User: The target is a histidine kinase from Gammaproteobacteria: MISPSTAFGVFDWLRQVLRAAPGDLDQVPLAWARLDVDGCIRQLNSGWYELTGHRLSHCLGQPLANFLHPADVQAWSQALGQLRPARTEVLLLRYLTCSGERRWVEVRLRRRLGGFVASLGDITGQIQRRQSLQASHRSLSNLLDGLPMMVYRCRNNRHWSMEYVSAGCQELTGYRPEQLLDSRSLTFNDLIHPDDREHVWAEVQAGLQAQRAFVFDYRLLCADGQEKRVREHGNGIYAANGEVLGLEGVVLASA

The starting design is a 64-residue minibinder: MGFRFTPEKLEEFLDTFRYLLRENLPDARILAYLMKFIAYENDDEELYREITRRQRELVEEFRQ

The predicted pose of the binder on its target:
Amino acid sequence: MISPSTAFGVFDWLRQVLRAAPGDLDQVPLAWARLDVDGCIRQLNSGWYELTGHRLSHCLGQPLANFLHPADVQAWSQALGQLRPARTEVLLLRYLTCSGERRWVEVRLRRRLGGFVASLGDITGQIQRRQSLQASHRSLSNLLDGLPMMVYRCRNNRHWSMEYVSAGCQELTGYRPEQLLDSRSLTFNDLIHPDDREHVWAEVQAGLQAQRAFVFDYRLLCADGQEKRVREHGNGIYAANGEVLGLEGVVLASA
Amino acid sequence: MGFRFTPEKLEEFLDTFRYLLRENLPDARILAYLMKFIAYENDDEELYREITRRQRELVEEFRQ
């Protein structure tokens, strides 16, 4: 699997599903509809029944909008009115099955002589998976933010550029996570006591060179102006060829 | 340290770890490290070994 997590919830599978449509529309797993100029259904394939549970004879002549969630009707009507020739409009709409179940569909809409052609693909599973991933991300954040320590991931550079910092950094340093992340005006290195900065650098480089955990103490300058002694436990993140991709670890008060 | 696993909290961490492995998310590595780190900082060798065993079993579940 090639980097699905680095793409952040984006999967190419919707495109693959839509491109798998065969040359015989009655054999495609997608529903399609031919609509007149007013958006009323003139023709449907067998996929319509599988998607919606509505018999074709009950749907012919009706506006397609009658089968959409009411909140999506205006977006649909606007798309019909604004669609330019030779353009495909892609909409994500909620559809109501004959049992009243809500489904997410991707509708690909094109203007044709005498009306429109639309394909409808059920993407409910993909939407549910995205929602499940988002809920799990919040759960991970809650676990990390409940720990009495700063959990971090950063780059191996003189600024210690933070890519992730847990909420424990606020009690530790007096700064919020967003102040330490990718800030142009404040870096984690700025928080390290000036006399300790070379010590910190040396300890980390020695650990990275040996590919071992590094554990050492140093002083932070907190937002309130107080000095605080901390202990860091960290490790390198290494590529297969040994290249250092970054660091990760924890920082906690030591005295 | 100020944090210790209750049995319920440990299962919550392991459940999240299992999910991150299933989804092949890189955050799994940080969570695995933290579970062991907490046991290490509390000088709990038995828990450290148990966590290691549980994590290995979960990794094997999703191998291939």

How does it sit on the target?

Model: The structures and binding outcomes described here come from a structure prediction model, not from measurement. The binder lays an opening loop and two helices across a largely hydrophobic surface. In the loop, M1 and F3 cover target L147, P148 and M149. In helix 1, E12, F13 and T16 gather around target L143, while Y19 and E23 reach target L133. Helix 2 sets L31, L34, F37 and I38 against target L140, V151, V250 and L147, respectively, and its D27 and R29 form salt bridges with target R153 and E248.

User: What does L25Y do in helix 2?

Model: This mutant is predicted to bind about as tightly as the start, so L25 stays. The leucine rests against target L133, whereas the tyrosine finds no lasting partner and the binder shifts. Binder N24 and D27 gain hydrogen bonds to target S136 and H137, but Y19 and E23 lose contacts with target L133, and I38 leaves target L147. The gains and losses may cancel.

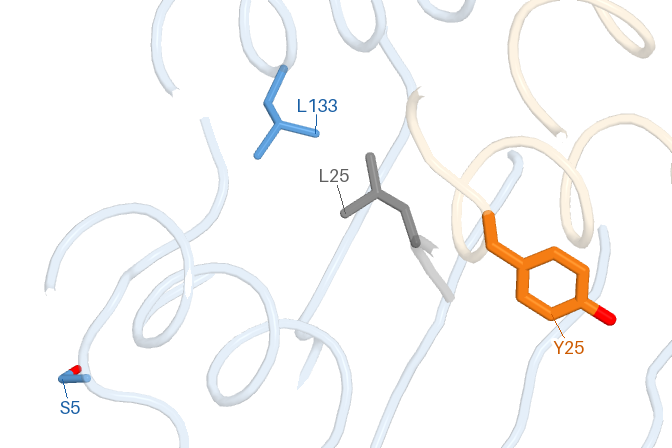
L25Y with target S5 and L133, showing the old side chain in gray, the new one in orange and target residues in blue. Dashes in these pictures mark polar contacts in a single prediction; a bond that most other predictions lack is treated as absent in the text.

User: What about I38A, further along that helix?

Model: It is a poorer predicted binder than the start. I38 lies against target L147, and with alanine the binder cannot be placed reliably. A methyl group is probably too short to cover that leucine.

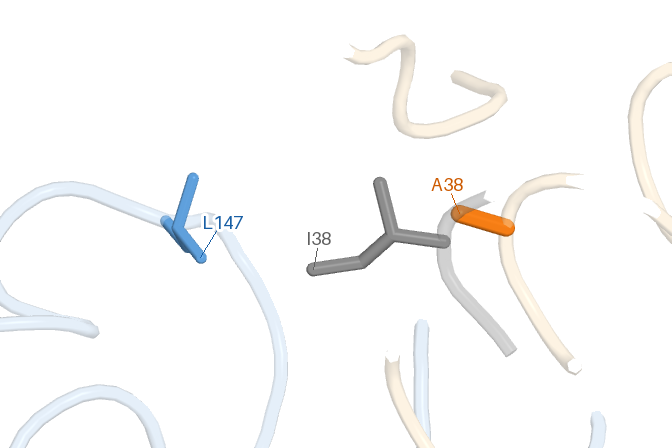
The I38A swap beside target L147.

User: How does E12Y fare in helix 1?

Model: It is predicted to bind more weakly. E12 leans on target L143, presumably through the nonpolar stem of its side chain, and the mutant's placement is uncertain. The ring may fit badly, or the lost charge may matter.

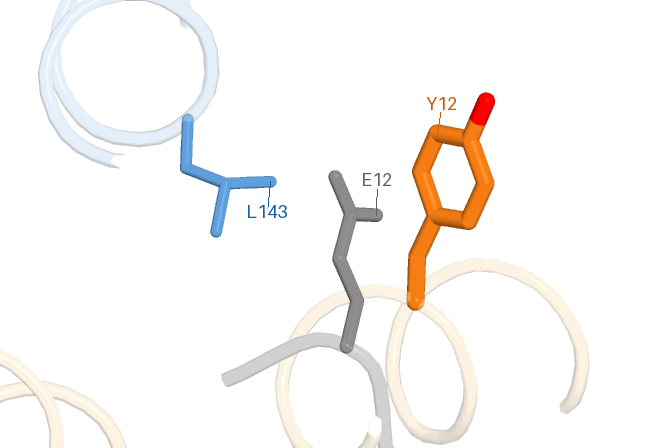
E12Y shown with target L143.

User: And K9E, about a turn earlier?

Model: That mutant is inferior by the score. K9 only grazes target L143, yet glutamate leaves the binder without a dependable pose. So faint a contact does not explain the result, though reversing the charge could play a part.

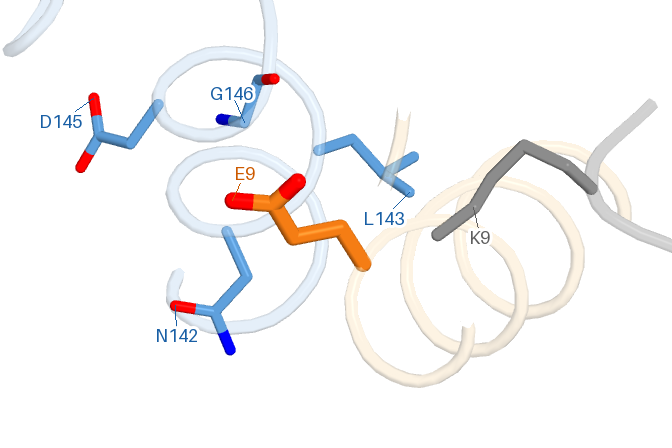
K9E laid onto the earlier design's pose, with target N142, L143, D145 and G146.

User: What happens with I30L in helix 2?

Model: It is predicted to bind more tightly than the start and becomes the best design so far. Isoleucine merely brushes target V151, R153 and E248, while leucine settles against V151 and E248. The side chains are the same size, so moving the branch away from the backbone seems to improve the fit to these strands.

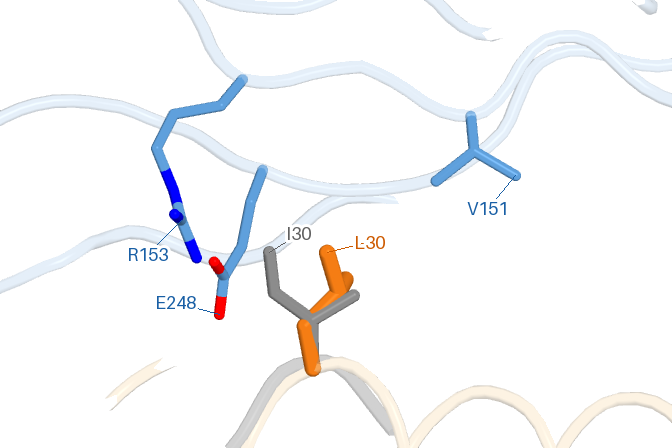
I30L among target V151, R153 and E248.

User: With L30 in place, what does F13S do in helix 1?

Model: It gives a far poorer predicted binder, so F13 stays. The phenylalanine presses on target L143, and with serine no convincing arrangement emerges. A small polar group probably cannot replace the ring's cover of this hydrophobic patch.

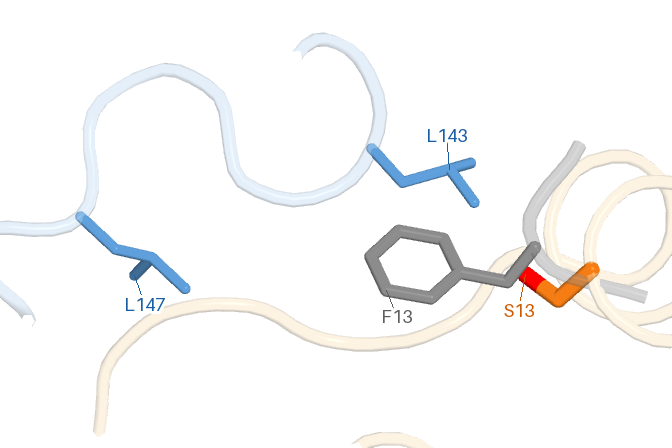
F13S next to target L143 and L147.

User: How about Y33L in helix 2?

Model: By the score, it is inferior to the best design so far. Tyrosine skims target H233, N235 and G249, and leucine sits just as lightly by target N235, E248 and G249. Elsewhere, binder L34 gains contact with target L147, and Y40 and E41 with target H233, so the contacts do not account for the decline.

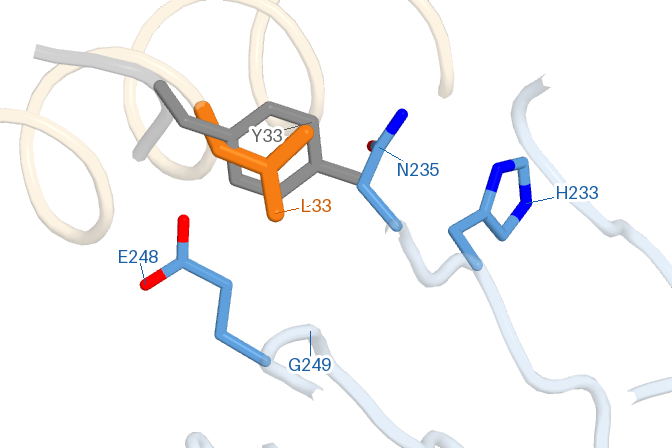
Y33L with target H233, N235, E248 and G249.

User: What if position 30 changes again, with L30D?

Model: The mutant is predicted to bind far more weakly, and L30 is retained. Leucine fits against target V151 and E248, but with aspartate the binder has no trustworthy placement. A negative charge is likely unwelcome between a hydrophobic valine and another acid.

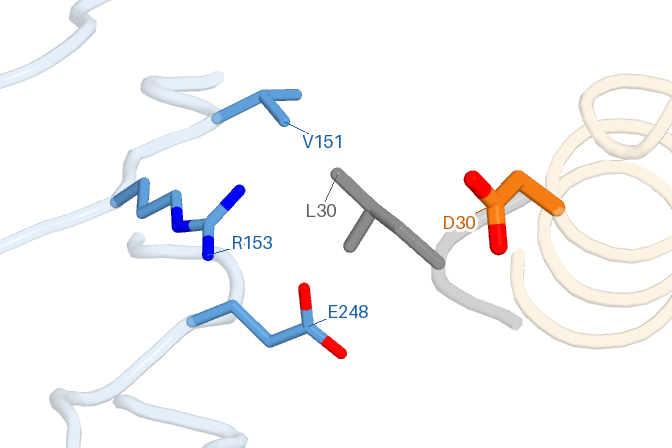
L30D near target V151, R153 and E248.

User: And its neighbour, with R29P?

Model: This is a poorer predicted binder. R29 forms a salt bridge with target E248, despite lying near the like charge of target R153. Proline makes no persistent contact. Losing the bridge plausibly outweighs any relief from repulsion, and proline may also strain helix 2.

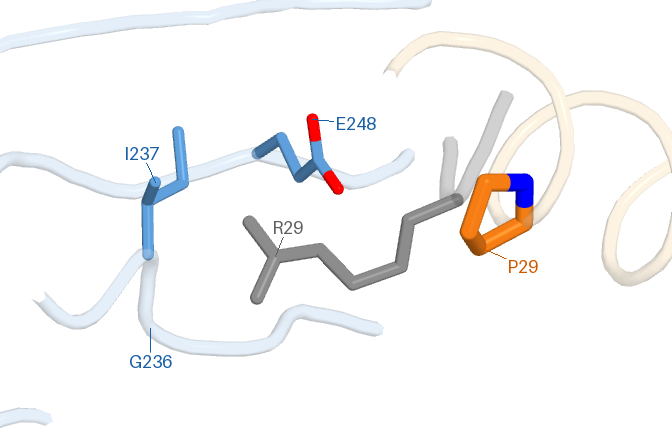
R29P alongside target G236, I237 and E248.

User: What does L34V do in the same helix?

Model: It is superior by the score, making I30L/L34V the best design so far. Leucine contacts target V151, while the smaller valine contacts target L144 as well. Binder M1 gains packing with target P148, and binder L20 and D27 engage target S136 as Y19 releases it. A shorter hydrophobic side chain may let the helix seat more comfortably.

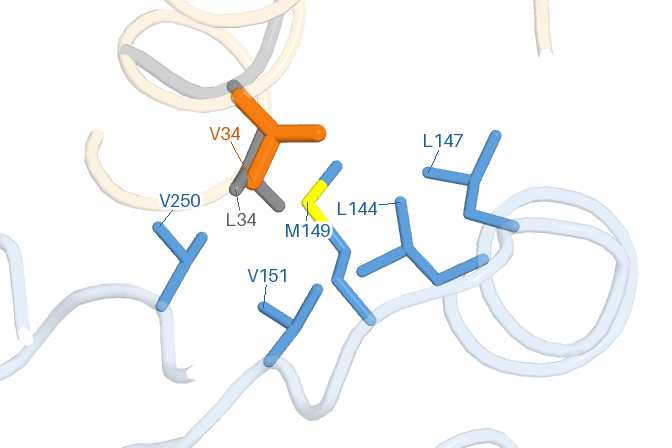
L34V amid target L144, L147, M149, V151 and V250.

User: From there, how does L20S fare in helix 1?

Model: It is predicted to bind more weakly and is set aside. L20 rests on target S136, which serine hardly reaches, and binder L31 loses its contact with target L143. Leucine's bulk appears to support the surrounding packing, even opposite a polar residue.

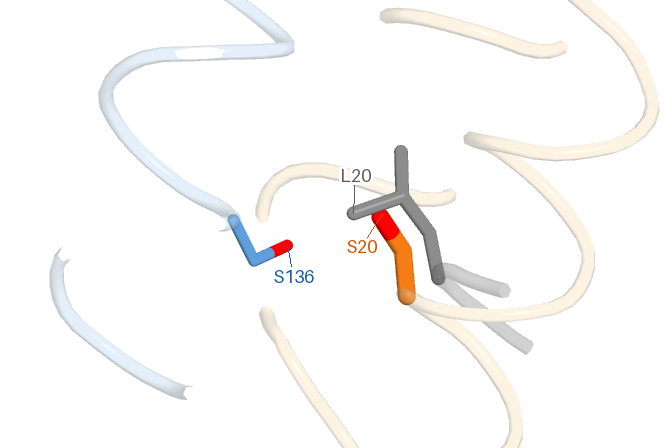
The L20S swap by target S136.

User: What about F37V in helix 2?

Model: It is a better predicted binder, so the best design so far is now I30L/L34V/F37V. Phenylalanine spans target M149, H233, V250 and L252, of which valine keeps H233 and V250. Meanwhile, binder F13, Y19 and L20 gain packing with target L147, S136 and L140, respectively. Binder L20 and D27 let go of target S136, and L31 of target L143. Removing the ring may allow helix 1 to settle onto the target's leucines.

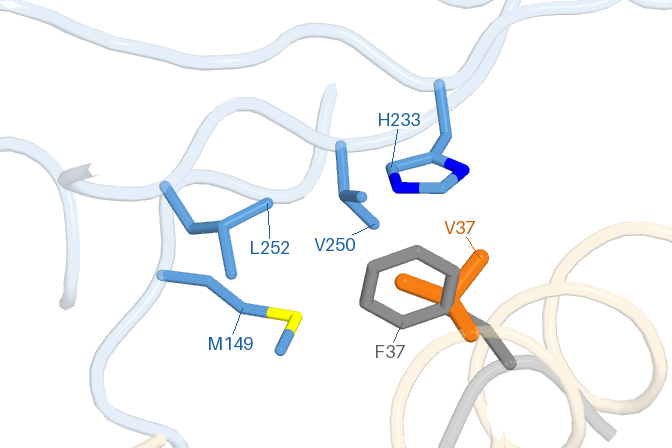
F37V with target M149, H233, V250 and L252.

User: What does Y19F change in helix 1?

Model: The mutant is about level by the score, and Y19 stays. Tyrosine touches target S136 and hydrogen bonds to the backbone of target S132. Phenylalanine cannot make that bond but lies against both residues, suggesting that the ring is enough here.

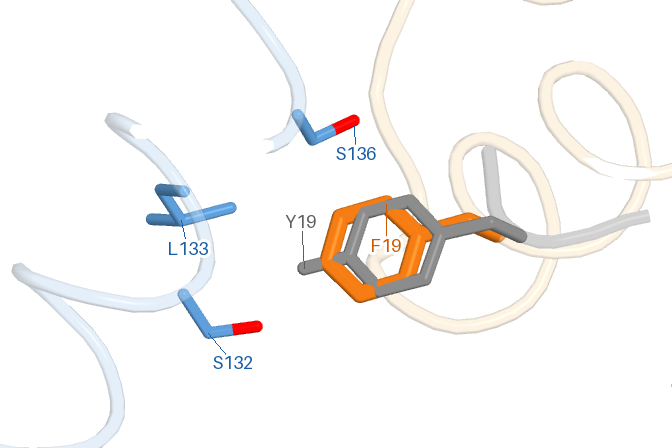
Y19F beside target S132, L133 and S136.

User: And the opposite swap, F3Y, in the opening loop?

Model: Predicted binding is essentially unchanged, so F3 remains. Either ring covers target L147 and P148, although binder M1 slips off P148 in the mutant. The added hydroxyl seems to offer little.

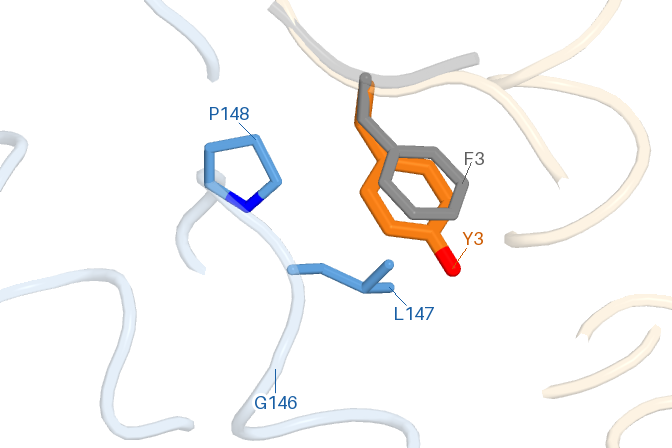
F3Y near target G146, L147 and P148.

User: How does L31P fare in helix 2?

Model: It is far inferior by the score. Proline touches target L140 just as leucine does. Binder L30 loses contact with target E248, while Y33 gains a hydrogen bond to the backbone of target H233. These modest changes hardly explain so large a drop. The likelier cause is that proline, lacking a backbone amide hydrogen, disrupts the helix.

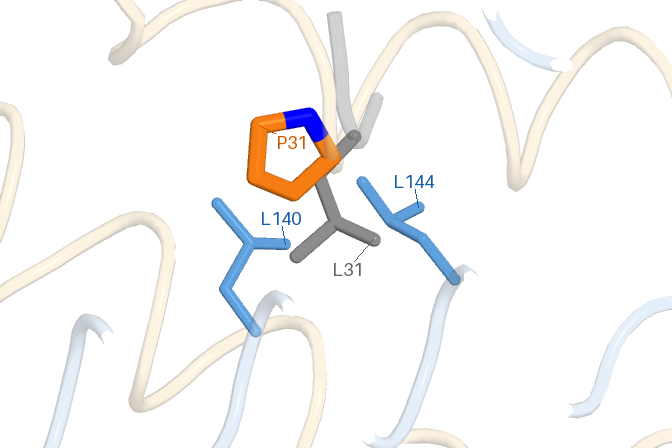
L31P shown with target L140 and L144.

User: What does L25Y do when made on I30L/L34V/F37V?

Model: Here it is predicted to bind more tightly, and it is carried forward. Tyrosine again gives up leucine's contact with target L133 without finding a stable one of its own. However, binder T16 and L20 gain packing with target S139 and S136, and E23 gains a hydrogen bond to target S132. The benefit therefore looks indirect. Since the same swap is neutral in the starting design, its effect appears to depend on the rest of the binder.

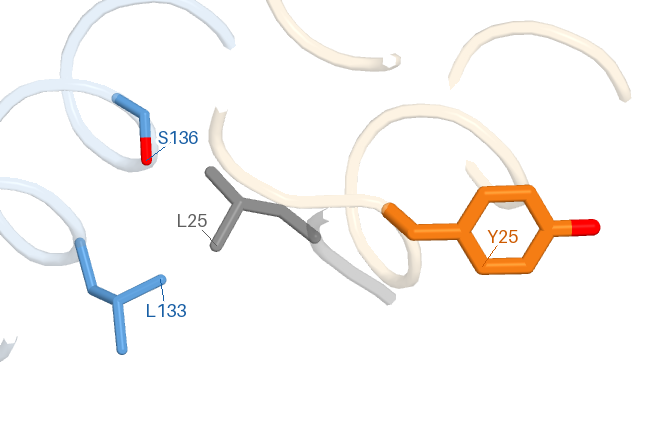
L25Y with target L133 and S136.

User: Which design is best overall?

Model: It is L25Y/I30L/L34V/F37V, a far better predicted binder than the start, with a confidently modelled interface. Its sequence is: MGFRFTPEKLEEFLDTFRYLLRENYPDARLLAYVMKVIAYENDDEELYREITRRQRELVEEFRQ

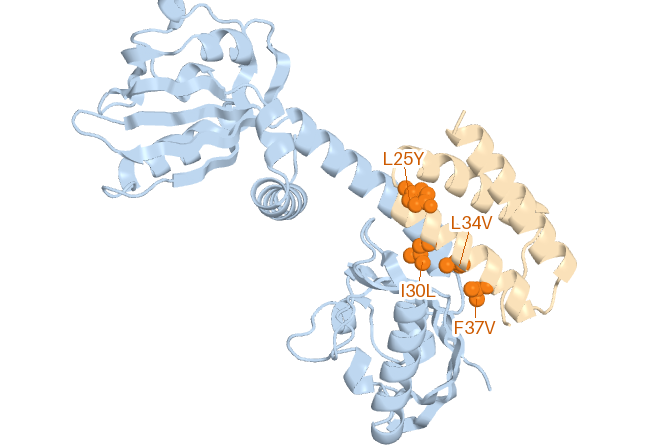
The whole final complex, with the target pale blue, the binder pale orange and the L25Y/I30L/L34V/F37V side chains as orange spheres.

User: What does this target want from a binder?

Model: The predictions favor a hydrophobic face with carefully sized side chains. On binder helix 2, that means leucine at 30 against target V151 and E248, and compact valines at 34 and 37 against target L144, V151, H233 and V250. Larger side chains suit other spots: binder F13 and I38 cover target L143 and L147, while L20 and L31 cover target L140.

Around this core, the best design pairs binder D27, R29 and E41 with the opposite charges of target R153, E248 and R231, though of these only R29 is probed by a swap. Binder positions 3 and 19 accept either phenylalanine or tyrosine, and tyrosine at 25 is favored once L30, V34 and V37 are present.

The predictions disfavor proline at binder positions 29 and 31, aspartate at 30, serine at 13 or 20, and alanine at 38. They also favor keeping K9, E12 and Y33 over the replacements tried, for reasons the contacts leave unclear.